The surface this nanobody covers on its target, a PAS domain-containing protein from Deinococcus, has three parts: a short loop carrying proline, leucine and arginine, one face of a helix with an exposed aspartate near its end, and a strand that runs into a loop rich in glycine and aspartate.

Target sequence: MSDLETQLFVAMFKKSPIGMALVSPLGRFMTVNDALCALLGYPRERLLTLTFQDITHPDDLDADLTLLRQLMDGDITQYEMRKRYRHANGELLWAQLNVSMILGDDGGPAFFVSQIQGLPVPAPTQPAPVSG

Starting nanobody: QVQLVESGGGSVQAGGSLRLSCAASGSTSSIRFVGWYRQAPGKQRELVAAIFRDGKTDYADFVKGRFTISRDNAKNTVYLQMNSLKPEDTAVYYCKATTRVGSSRTRVRAYWGQGTQVTVSS

Here is the predicted structure of the unmutated complex.
């Protein structure tokens, strides 16, 4: 990949208005953009010490981990869900999460690519499943 | 196609050690990633340790410093050395291997072993 192409990819990541992260197979934030830091209220240095599990509401973890396992198993190629993140100020933030996987040069799993968009205050809970 | 067989599980007292083995057979040259997972009763299966084709390793925080993943390519076997075991490490441990689908940068196929029980008593 040329130096220009690399610079353009880096610029797109950094300037995206949508929160974005590269996440390790164990859930560590490896790279985050400014939009994600602003959304979640963490300084970059602190967010990079965390896993997504650390800042996901406990009631949403099982659903996320189930989809992540399916992604890593090759059963699906991407997933999306709505889940709650714990903002650095302690408040819960609803967000839309989109996840896909990039393989490393050797063909093993290298990173999850996560896109995270804050949601407005959710409507009252609807009991029916909404995925589809 | 890849087949995986775990071994080395058993019962041990807290503070003890066990070494798990994951022996691979079949198209083993296509393996790009091996992970050890565990599943405690009533909980979801979770990744514990990983080894990549290039030899890099990574660990869940709850086992870091206590568990070591390693690979013997001559034997097509991945090991999980578990030291300083705690009762909360009690679970069925599974190995998983993934292969790349063709030259895809996004598609994998996963193969799972049958699991081996680890029980840590206080």
């Amino acid at each position: 990949m040329s130096d220009l192409e690399t610079q353009l990819f880096v610029a797109m990541f950094k300037k995206s208005p949508i929160g974005m992260a590269l996440v390790s197979p164990l859930g560590r934030f490896m790279t985050v953009n400014d939009a994600l830091c602003a959304l979640l209220g963490y300084p970059r240095e602190r967010l990079l010490t965390l896993t997504f599990q650390d800042i996901t509401h406990p009631d949403d973890l099982d659903a996320d981990l189930t989809l992540l396992r399916q992604l890593m198993d090759g059963d699906i190629t991407q997933y999306e869900m709505r889940k709650r993140y714990r903002h650095a100020n302690g408040e819960l933030l609803w967000a839309q999460l989109n996840v896909s996987m990039i393989l490393g040069d050797d063909g093993g799993p290298a990173f999850f690519v996560s896109q995270i968009q804050g949601l407005p205050v959710p409507a009252p809970t609807q009991p029916a499943p909404v995925s589809g | 196609q890849v087949q995986l067989v775990e071994s080395g599980g058993g019962s041990v007292q807290a503070g003890g050690s066990l070494r798990l083995s994951c022996a691979a057979s079949g198209s083993t040259s296509s393996i790009r990633f091996v992970g050890w997972y565990r599943q405690a009763p009533g909980k979801q299966r979770e990744l514990v340790a990983a080894i990549f084709r290039d030899g890099k390793t990574d660990y869940a925080d709850f086992v870091k410093g206590r568990f070591t993943i390693s690979r013997d390519n001559a034997k097509n076997t991945v090991y999980l050395q578990m030291n300083s075991l705690k009762p909360e490490d009690t679970a069925v441990y599974y190995c998983k291997a993934t292969t790349r689908v063709g030259s895809s940068r996004t598609r994998v196929r996963a193969y799972w072993g049958q699991g081996t029980q680890v029980t840590v008593s206080s």

All the structures and binding effects here come from computation, and none has been measured. Numbering runs sequentially along each chain, with no antibody numbering scheme. At the start, the binder's CDR2 and nearby framework cover target P25, L26 and R28, CDR3 reaches from target D73 to M101 and L103, and all three CDRs touch the target's 104–109 loop. Each variant is compared with the parent, meaning the best design up to that point.

## Variant 1: T106N

For this binder, T106N is predicted to hinder binding. Binder T106 sits in CDR3 and only grazes target M101 and L103. With asparagine there, the complex has no reliable pose. Threonine's branched shape may help set the loop against that hydrophobic patch, though such light contact doesn't really explain the loss.

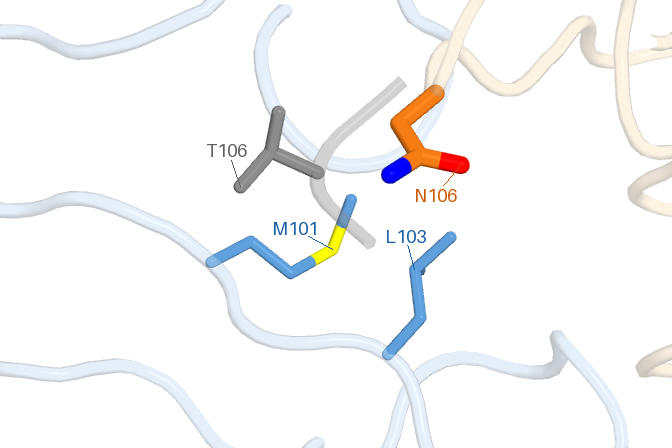
T106N near target M101 and L103, with the variant laid onto the parent's pose, the old side chain gray, the new one orange and target residues blue. These views use one predicted model apiece and draw its polar contacts as dashes; only those that persist from model to model count as bonds in the text.

## Variant 2: A110L

Relative to the parent, A110L is predicted to bind much worse. Binder A110, late in CDR3, rests against target D73, which also pairs with binder K96 and touches binder W112. The leucine variant can't be placed with confidence, and my reading is that there is little room here for more than a methyl group.

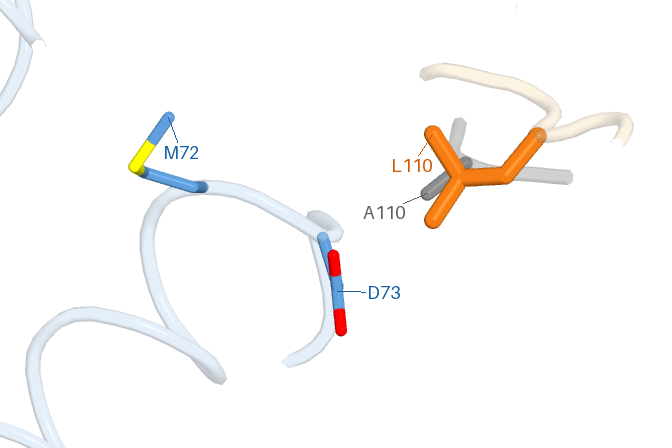
A110L beside target M72 and D73.

## Variant 3: T98V

The T98V variant is judged to bind better than the parent in the prediction. Binder T98 in CDR3 brushes target M72 and P109, while valine brushes only M72. Replacing a hydroxyl with a methyl keeps the shape and plausibly suits these nonpolar surroundings.

The contacts also shift nearby. Binder R32 lets go of target D106 and G107, while binder R53 and D54 settle against G107, with D54 adding a backbone-to-backbone hydrogen bond. The benefit may come from this rearrangement as much as from valine's own contact. T98V is carried forward.

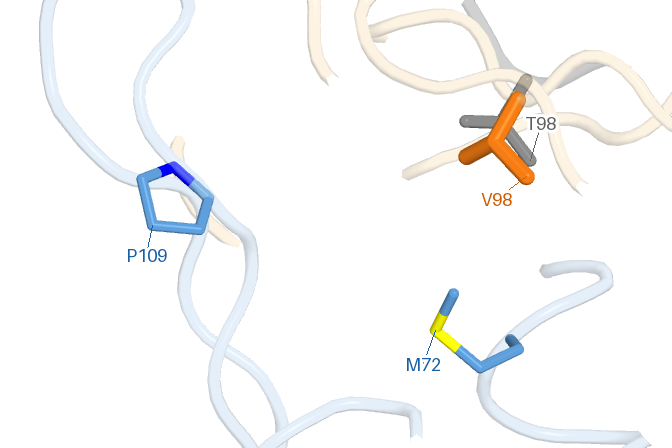
T98V with target M72 and P109.

## Variant 4: F52D

F52D is expected to underperform the parent by a wide margin. Binder F52 in CDR2 lies against target P25 and P109, and proline rings make good partners for an aromatic face. Aspartate leaves no dependable pose. A likely reason is the cost of stripping water from a carboxylate in a spot with no positive partner.

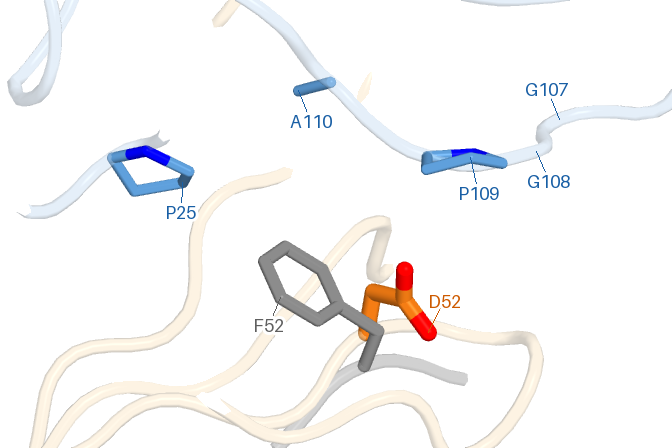
F52D with target P25 and the stretch from G107 to A110.

## Variant 5: R32L

With R32L present, the binder's modelled hold on the target loosens. In this parent, R32 of CDR1 donates a hydrogen bond to the backbone of target G104. Leucine can't do that and leans on target L103 instead. Binder R100 picks up a bond to G104, but binder D54 stops packing against target G107. The new hydrophobic contact apparently doesn't pay for losing a polar side chain beside this loop.

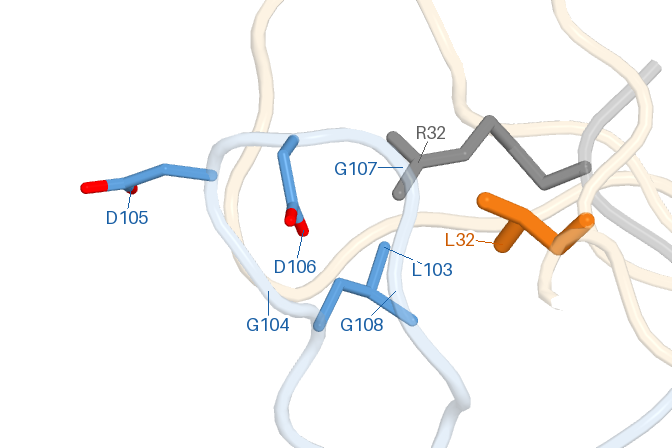
R32L alongside target residues L103 to G108.

## Variant 6: A110V

The A110V variant is one to drop, with far worse predicted binding. In the current parent, binder A110 both touches target D73 and shares a backbone-to-backbone hydrogen bond with it. Valine gives no trustworthy pose. That bond needs the main chains close together, and branching right next to the backbone could push them apart.

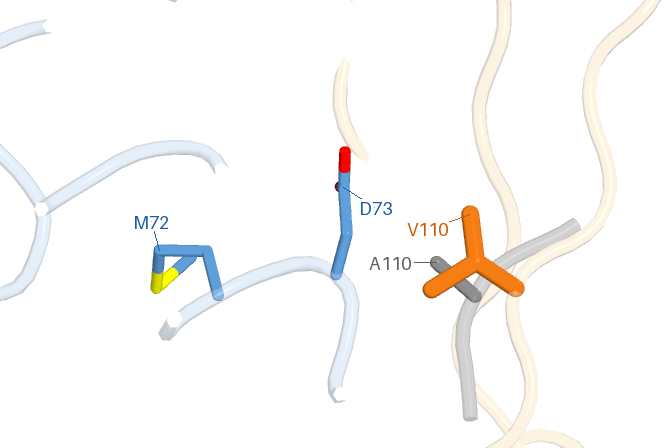
A110V next to target M72 and D73.

## Variant 7: D58G

For this binder, D58G is computed to weaken binding. Binder D58 in CDR2 lies against target L26 and forms a salt bridge with target R28. Glycine loses the bridge and keeps only a faint touch on L26.

Binder Y59 also loses its backbone hydrogen bond to R28, and binder L47 comes off target P25. Binder R105 gains a hydrogen bond to the backbone of target L103, evidently without making up the difference. The aspartate seems to hold this whole edge of the interface in place.

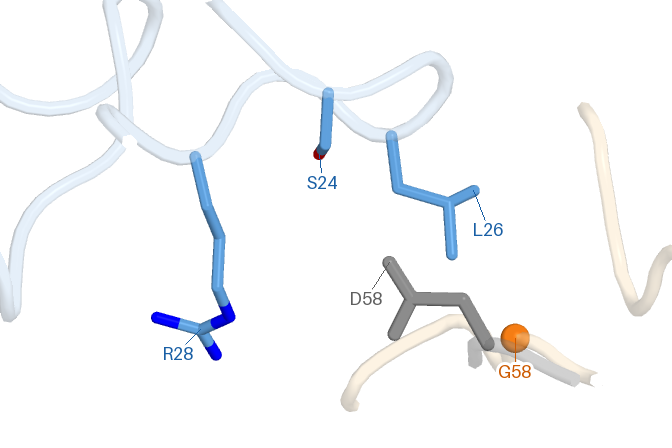
D58G with target S24, L26 and R28.

## Variant 8: R32I

Compared with the parent, R32I is expected to bind worse. Isoleucine trades the arginine's hydrogen bond to target G104 for packing on target L103 and G107. Meanwhile, binder D54 loses its packing on G107 and binder L47 loses target P25. As with leucine, a purely hydrocarbon side chain finds something to touch but appears to disturb the neighboring CDR2 contact.

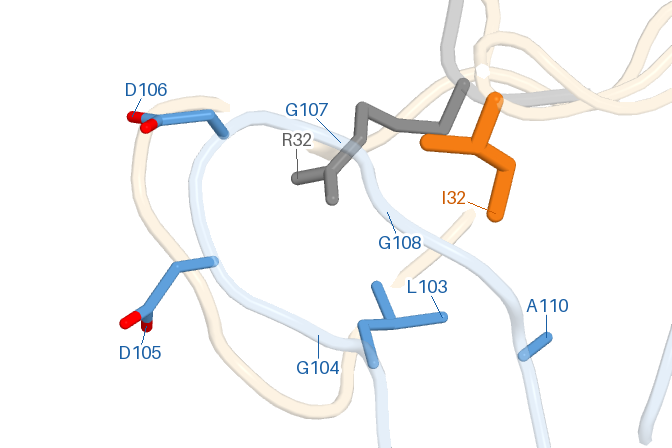
R32I with target residues L103 to G108 and target A110.

## Variant 9: A110R

Set against the parent, A110R is judged much worse in predicted binding. On paper, arginine could pair with target D73, but the alanine's close contact and backbone bond give way to a complex with no clear pose. Binder K96 already supplies a positive partner for D73, and the added bulk probably outweighs any attraction.

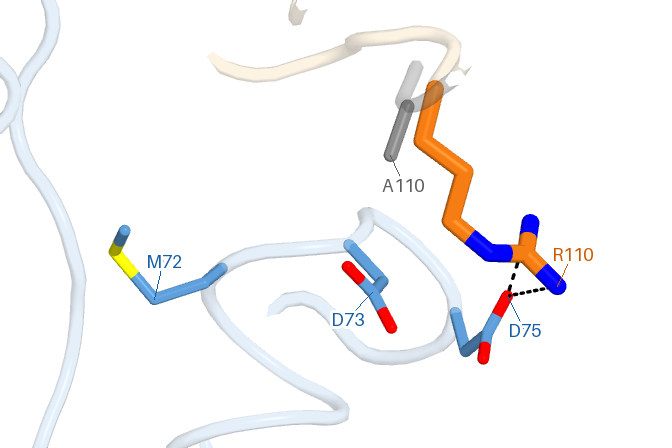
A110R near target M72, D73 and D75.

## Variant 10: A110N

A110N falls far short of the parent in the calculation. Asparagine is modest in size and can donate hydrogen bonds, yet it too yields no convincing pose in place of the alanine's snug fit on target D73. Hydrophobic, charged and neutral polar replacements have all fared badly, which points to size as the common problem.

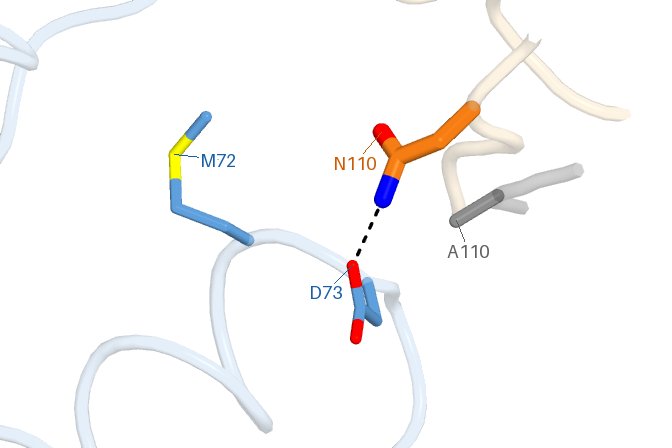
A110N beside target M72 and D73.

## Variant 11: D58Q

Once D58Q is in place, the binder's grip is expected to loosen sharply. Glutamine can still make hydrogen bonds, but it is longer than aspartate and lacks the charge for a salt bridge with target R28. No reliable pose emerges. Since glycine costs less, I suspect that fitting a longer side chain beside target L26 adds to the penalty of losing the charge.

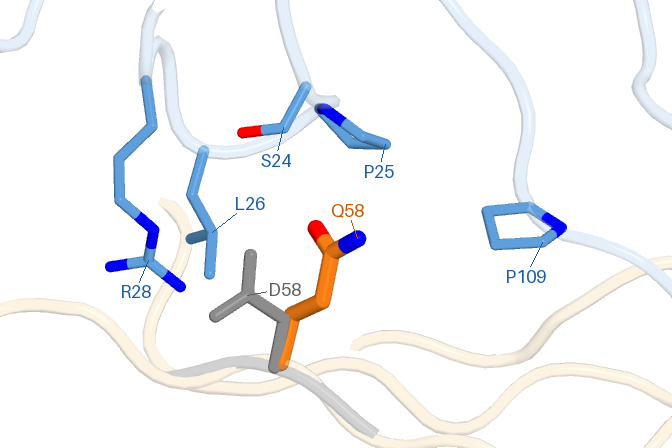
D58Q among target S24, P25, L26, R28 and P109.

## Variant 12: F52N

The F52N variant brings no real gain or loss in predicted binding. Asparagine keeps contact with target P25 and P109 and adds a hydrogen bond to the backbone of target A110. Around it, binder F33 picks up P25 as binder L47 loses it, and binder R53 reaches target G108. Binder D54 gives up its bond and packing with target G107 and moves onto P109.

These exchanges seem to cancel, and the parent keeps F52. Asparagine is about the size of aspartate, so the earlier F52D result looks more like a charge problem than a need for the ring.

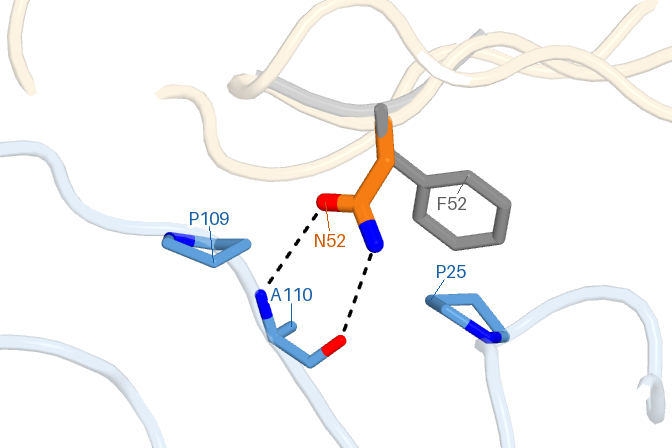
F52N with target P25, P109 and A110, with the parent laid onto the variant's pose.

## Variant 13: D54N

For this binder, D54N is predicted to help binding. Position 54 in CDR2 makes the same contacts before and after, packing on target G107 and hydrogen bonding to it through the backbone. The contacts therefore don't explain the gain. One reasonable inference is that removing a negative charge eases repulsion from target D105 and D106 in the same loop. D54N joins T98V in the parent.

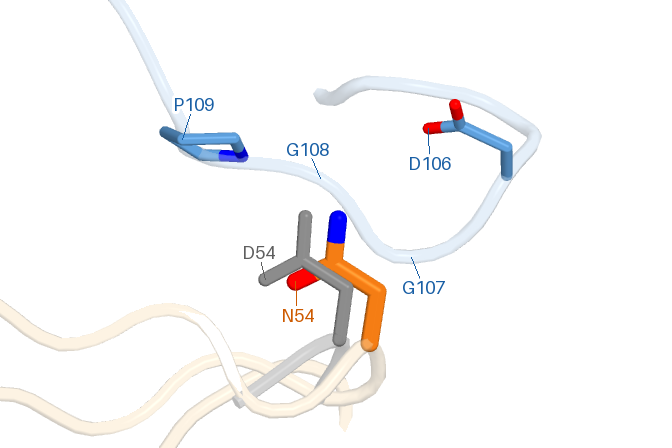
D54N against target D106, G107, G108 and P109.

## Variant 14: R100L

Relative to the parent, R100L is predicted to bind worse. Arginine and leucine at this CDR3 position both lie against target L103, so the contacts offer no clear cause. Arginine may do better because its long stem covers L103 while its charged tip stays in water near the acidic loop.

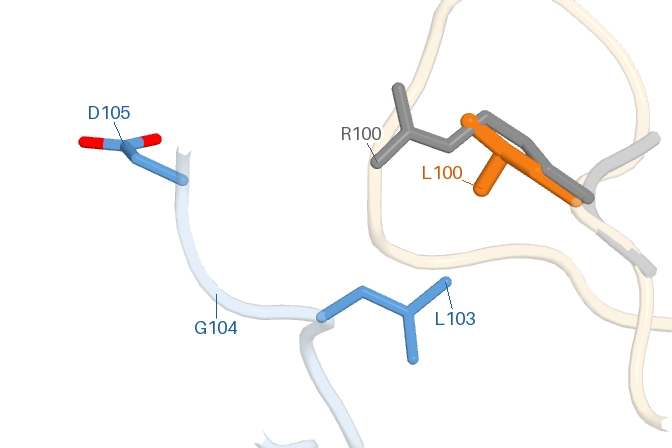
R100L with target L103, G104 and D105.

## Variant 15: R32E

Weighed against the parent, R32E is judged the better binder by the prediction. By this stage, binder R32 simply packs on target L103, with no hydrogen bond to G104, and glutamate does the same. No new contact accounts for the improvement, and the target's nearby aspartates would hardly suggest an acid.

Glutamate, like arginine, has a nonpolar stem and a water-loving tip, which leucine and isoleucine lack. It may also relieve crowding of positive charge among the binder's own arginines, such as R53 and R100, though that is a guess. R32E is carried forward.

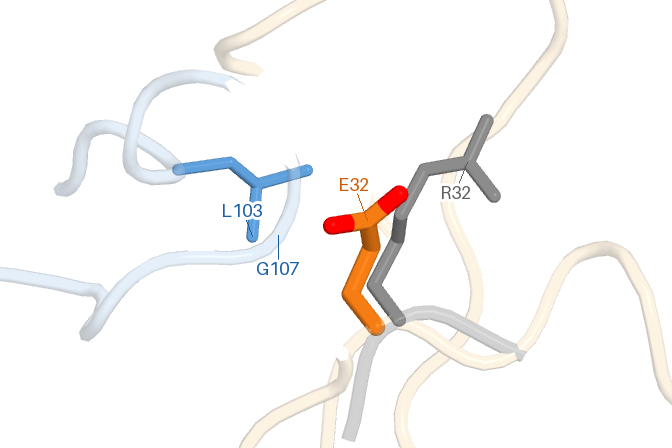
R32E near target L103 and G107.

## Variant 16: D58K

D58K is expected to trail the parent badly. The aspartate's packing on target L26 and salt bridge with target R28 give way to a complex that can't be confidently placed. Lysine is longer and would put a positive charge beside R28, which already has binder K64 close by. This fits the glycine and glutamine results in suggesting that the site wants a short acid.

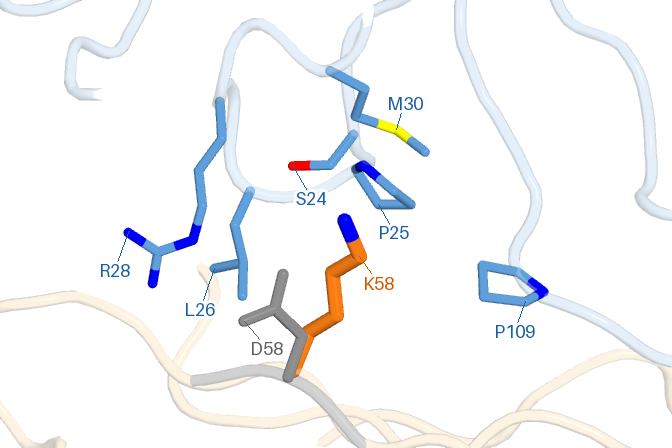
D58K, laid onto the parent's pose, with target S24, P25, L26, R28, M30 and P109.

## Variant 17: R53S

With R53S, the modelled hold on the target becomes much looser. Binder R53 in CDR2 packs on target G107 and bonds to it backbone to backbone. Serine keeps that bond and adds one from its hydroxyl to the G107 backbone, but loses the packing, while binder N54 gains contact with target G108.

An extra hydrogen bond is no guarantee of a better design. Arginine's larger surface and its positive charge near target D105 and D106 may be worth more, although it shows no salt bridge to them.

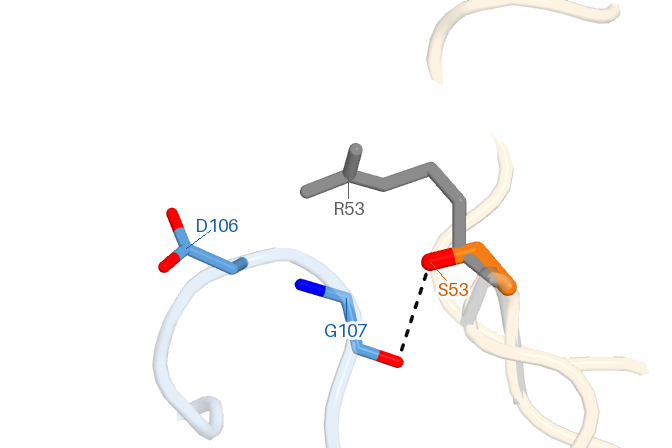
R53S beside target D106 and G107.

## Variant 18: F52D

On the current parent, F52D is a variant to discard, with much weaker predicted binding. Here binder F52 covers target P25, G108, P109 and A110, whereas aspartate keeps no consistent contact with the target. Binder R53 loses both its bond and its packing with target G107, and binder L47 leaves P25.

Binder F33 gains target P25 and M101, and binder N54 adds a bond to the G107 backbone, but these don't rescue it. Seeing the same outcome on two parents supports the idea that this spot rejects a negative charge.

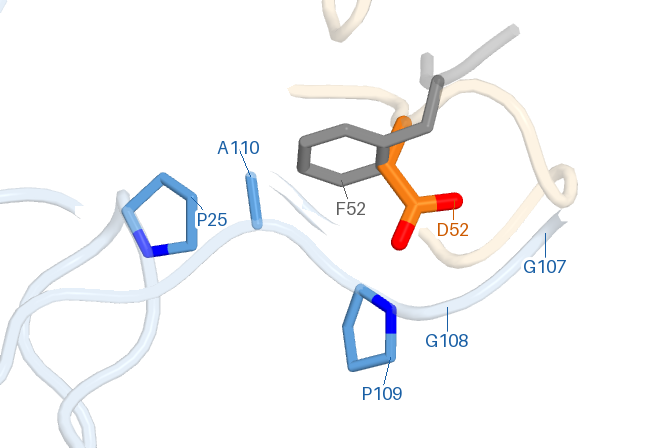
F52D with target P25, G107, G108, P109 and A110.

## What this target wants

The best design combines T98V, D54N and R32E. It is predicted to bind far better than the starting nanobody, and its interface is modelled with confidence.

Final nanobody: QVQLVESGGGSVQAGGSLRLSCAASGSTSSIEFVGWYRQAPGKQRELVAAIFRNGKTDYADFVKGRFTISRDNAKNTVYLQMNSLKPEDTAVYYCKAVTRVGSSRTRVRAYWGQGTQVTVSS

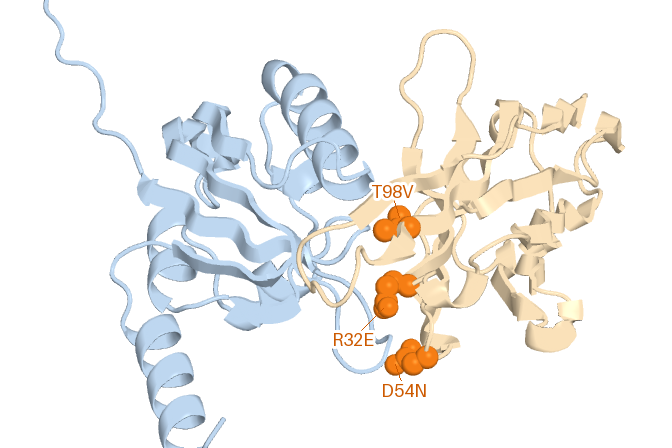
The whole final complex, with the target pale blue, the binder pale orange and the side chains that differ from the start as orange spheres.

The predictions favor a short acid at binder position 58, against target L26 and R28, and alanine at binder 110, where the backbone meets target D73. Around these, binder D61 pairs with R28, K96 pairs with D73, and R105 and V108 hold the target's M101–L103 strand, though none of these was varied.

Binder position 52 does best with an uncharged side chain between target P25 and P109, either phenylalanine or asparagine. Along target G107, the preference is for arginine at binder 53 and a neutral amide at 54. Beside target L103, long side chains with charged tips are favored, glutamate at binder 32 and arginine at 100. In CDR3, valine is preferred to threonine at 98, and threonine to asparagine at 106.

On the same computed evidence, avoid enlarging binder 110, removing the acid at 58, putting aspartate at 52, shortening 53 to serine, or placing purely hydrophobic side chains at 32 and 100.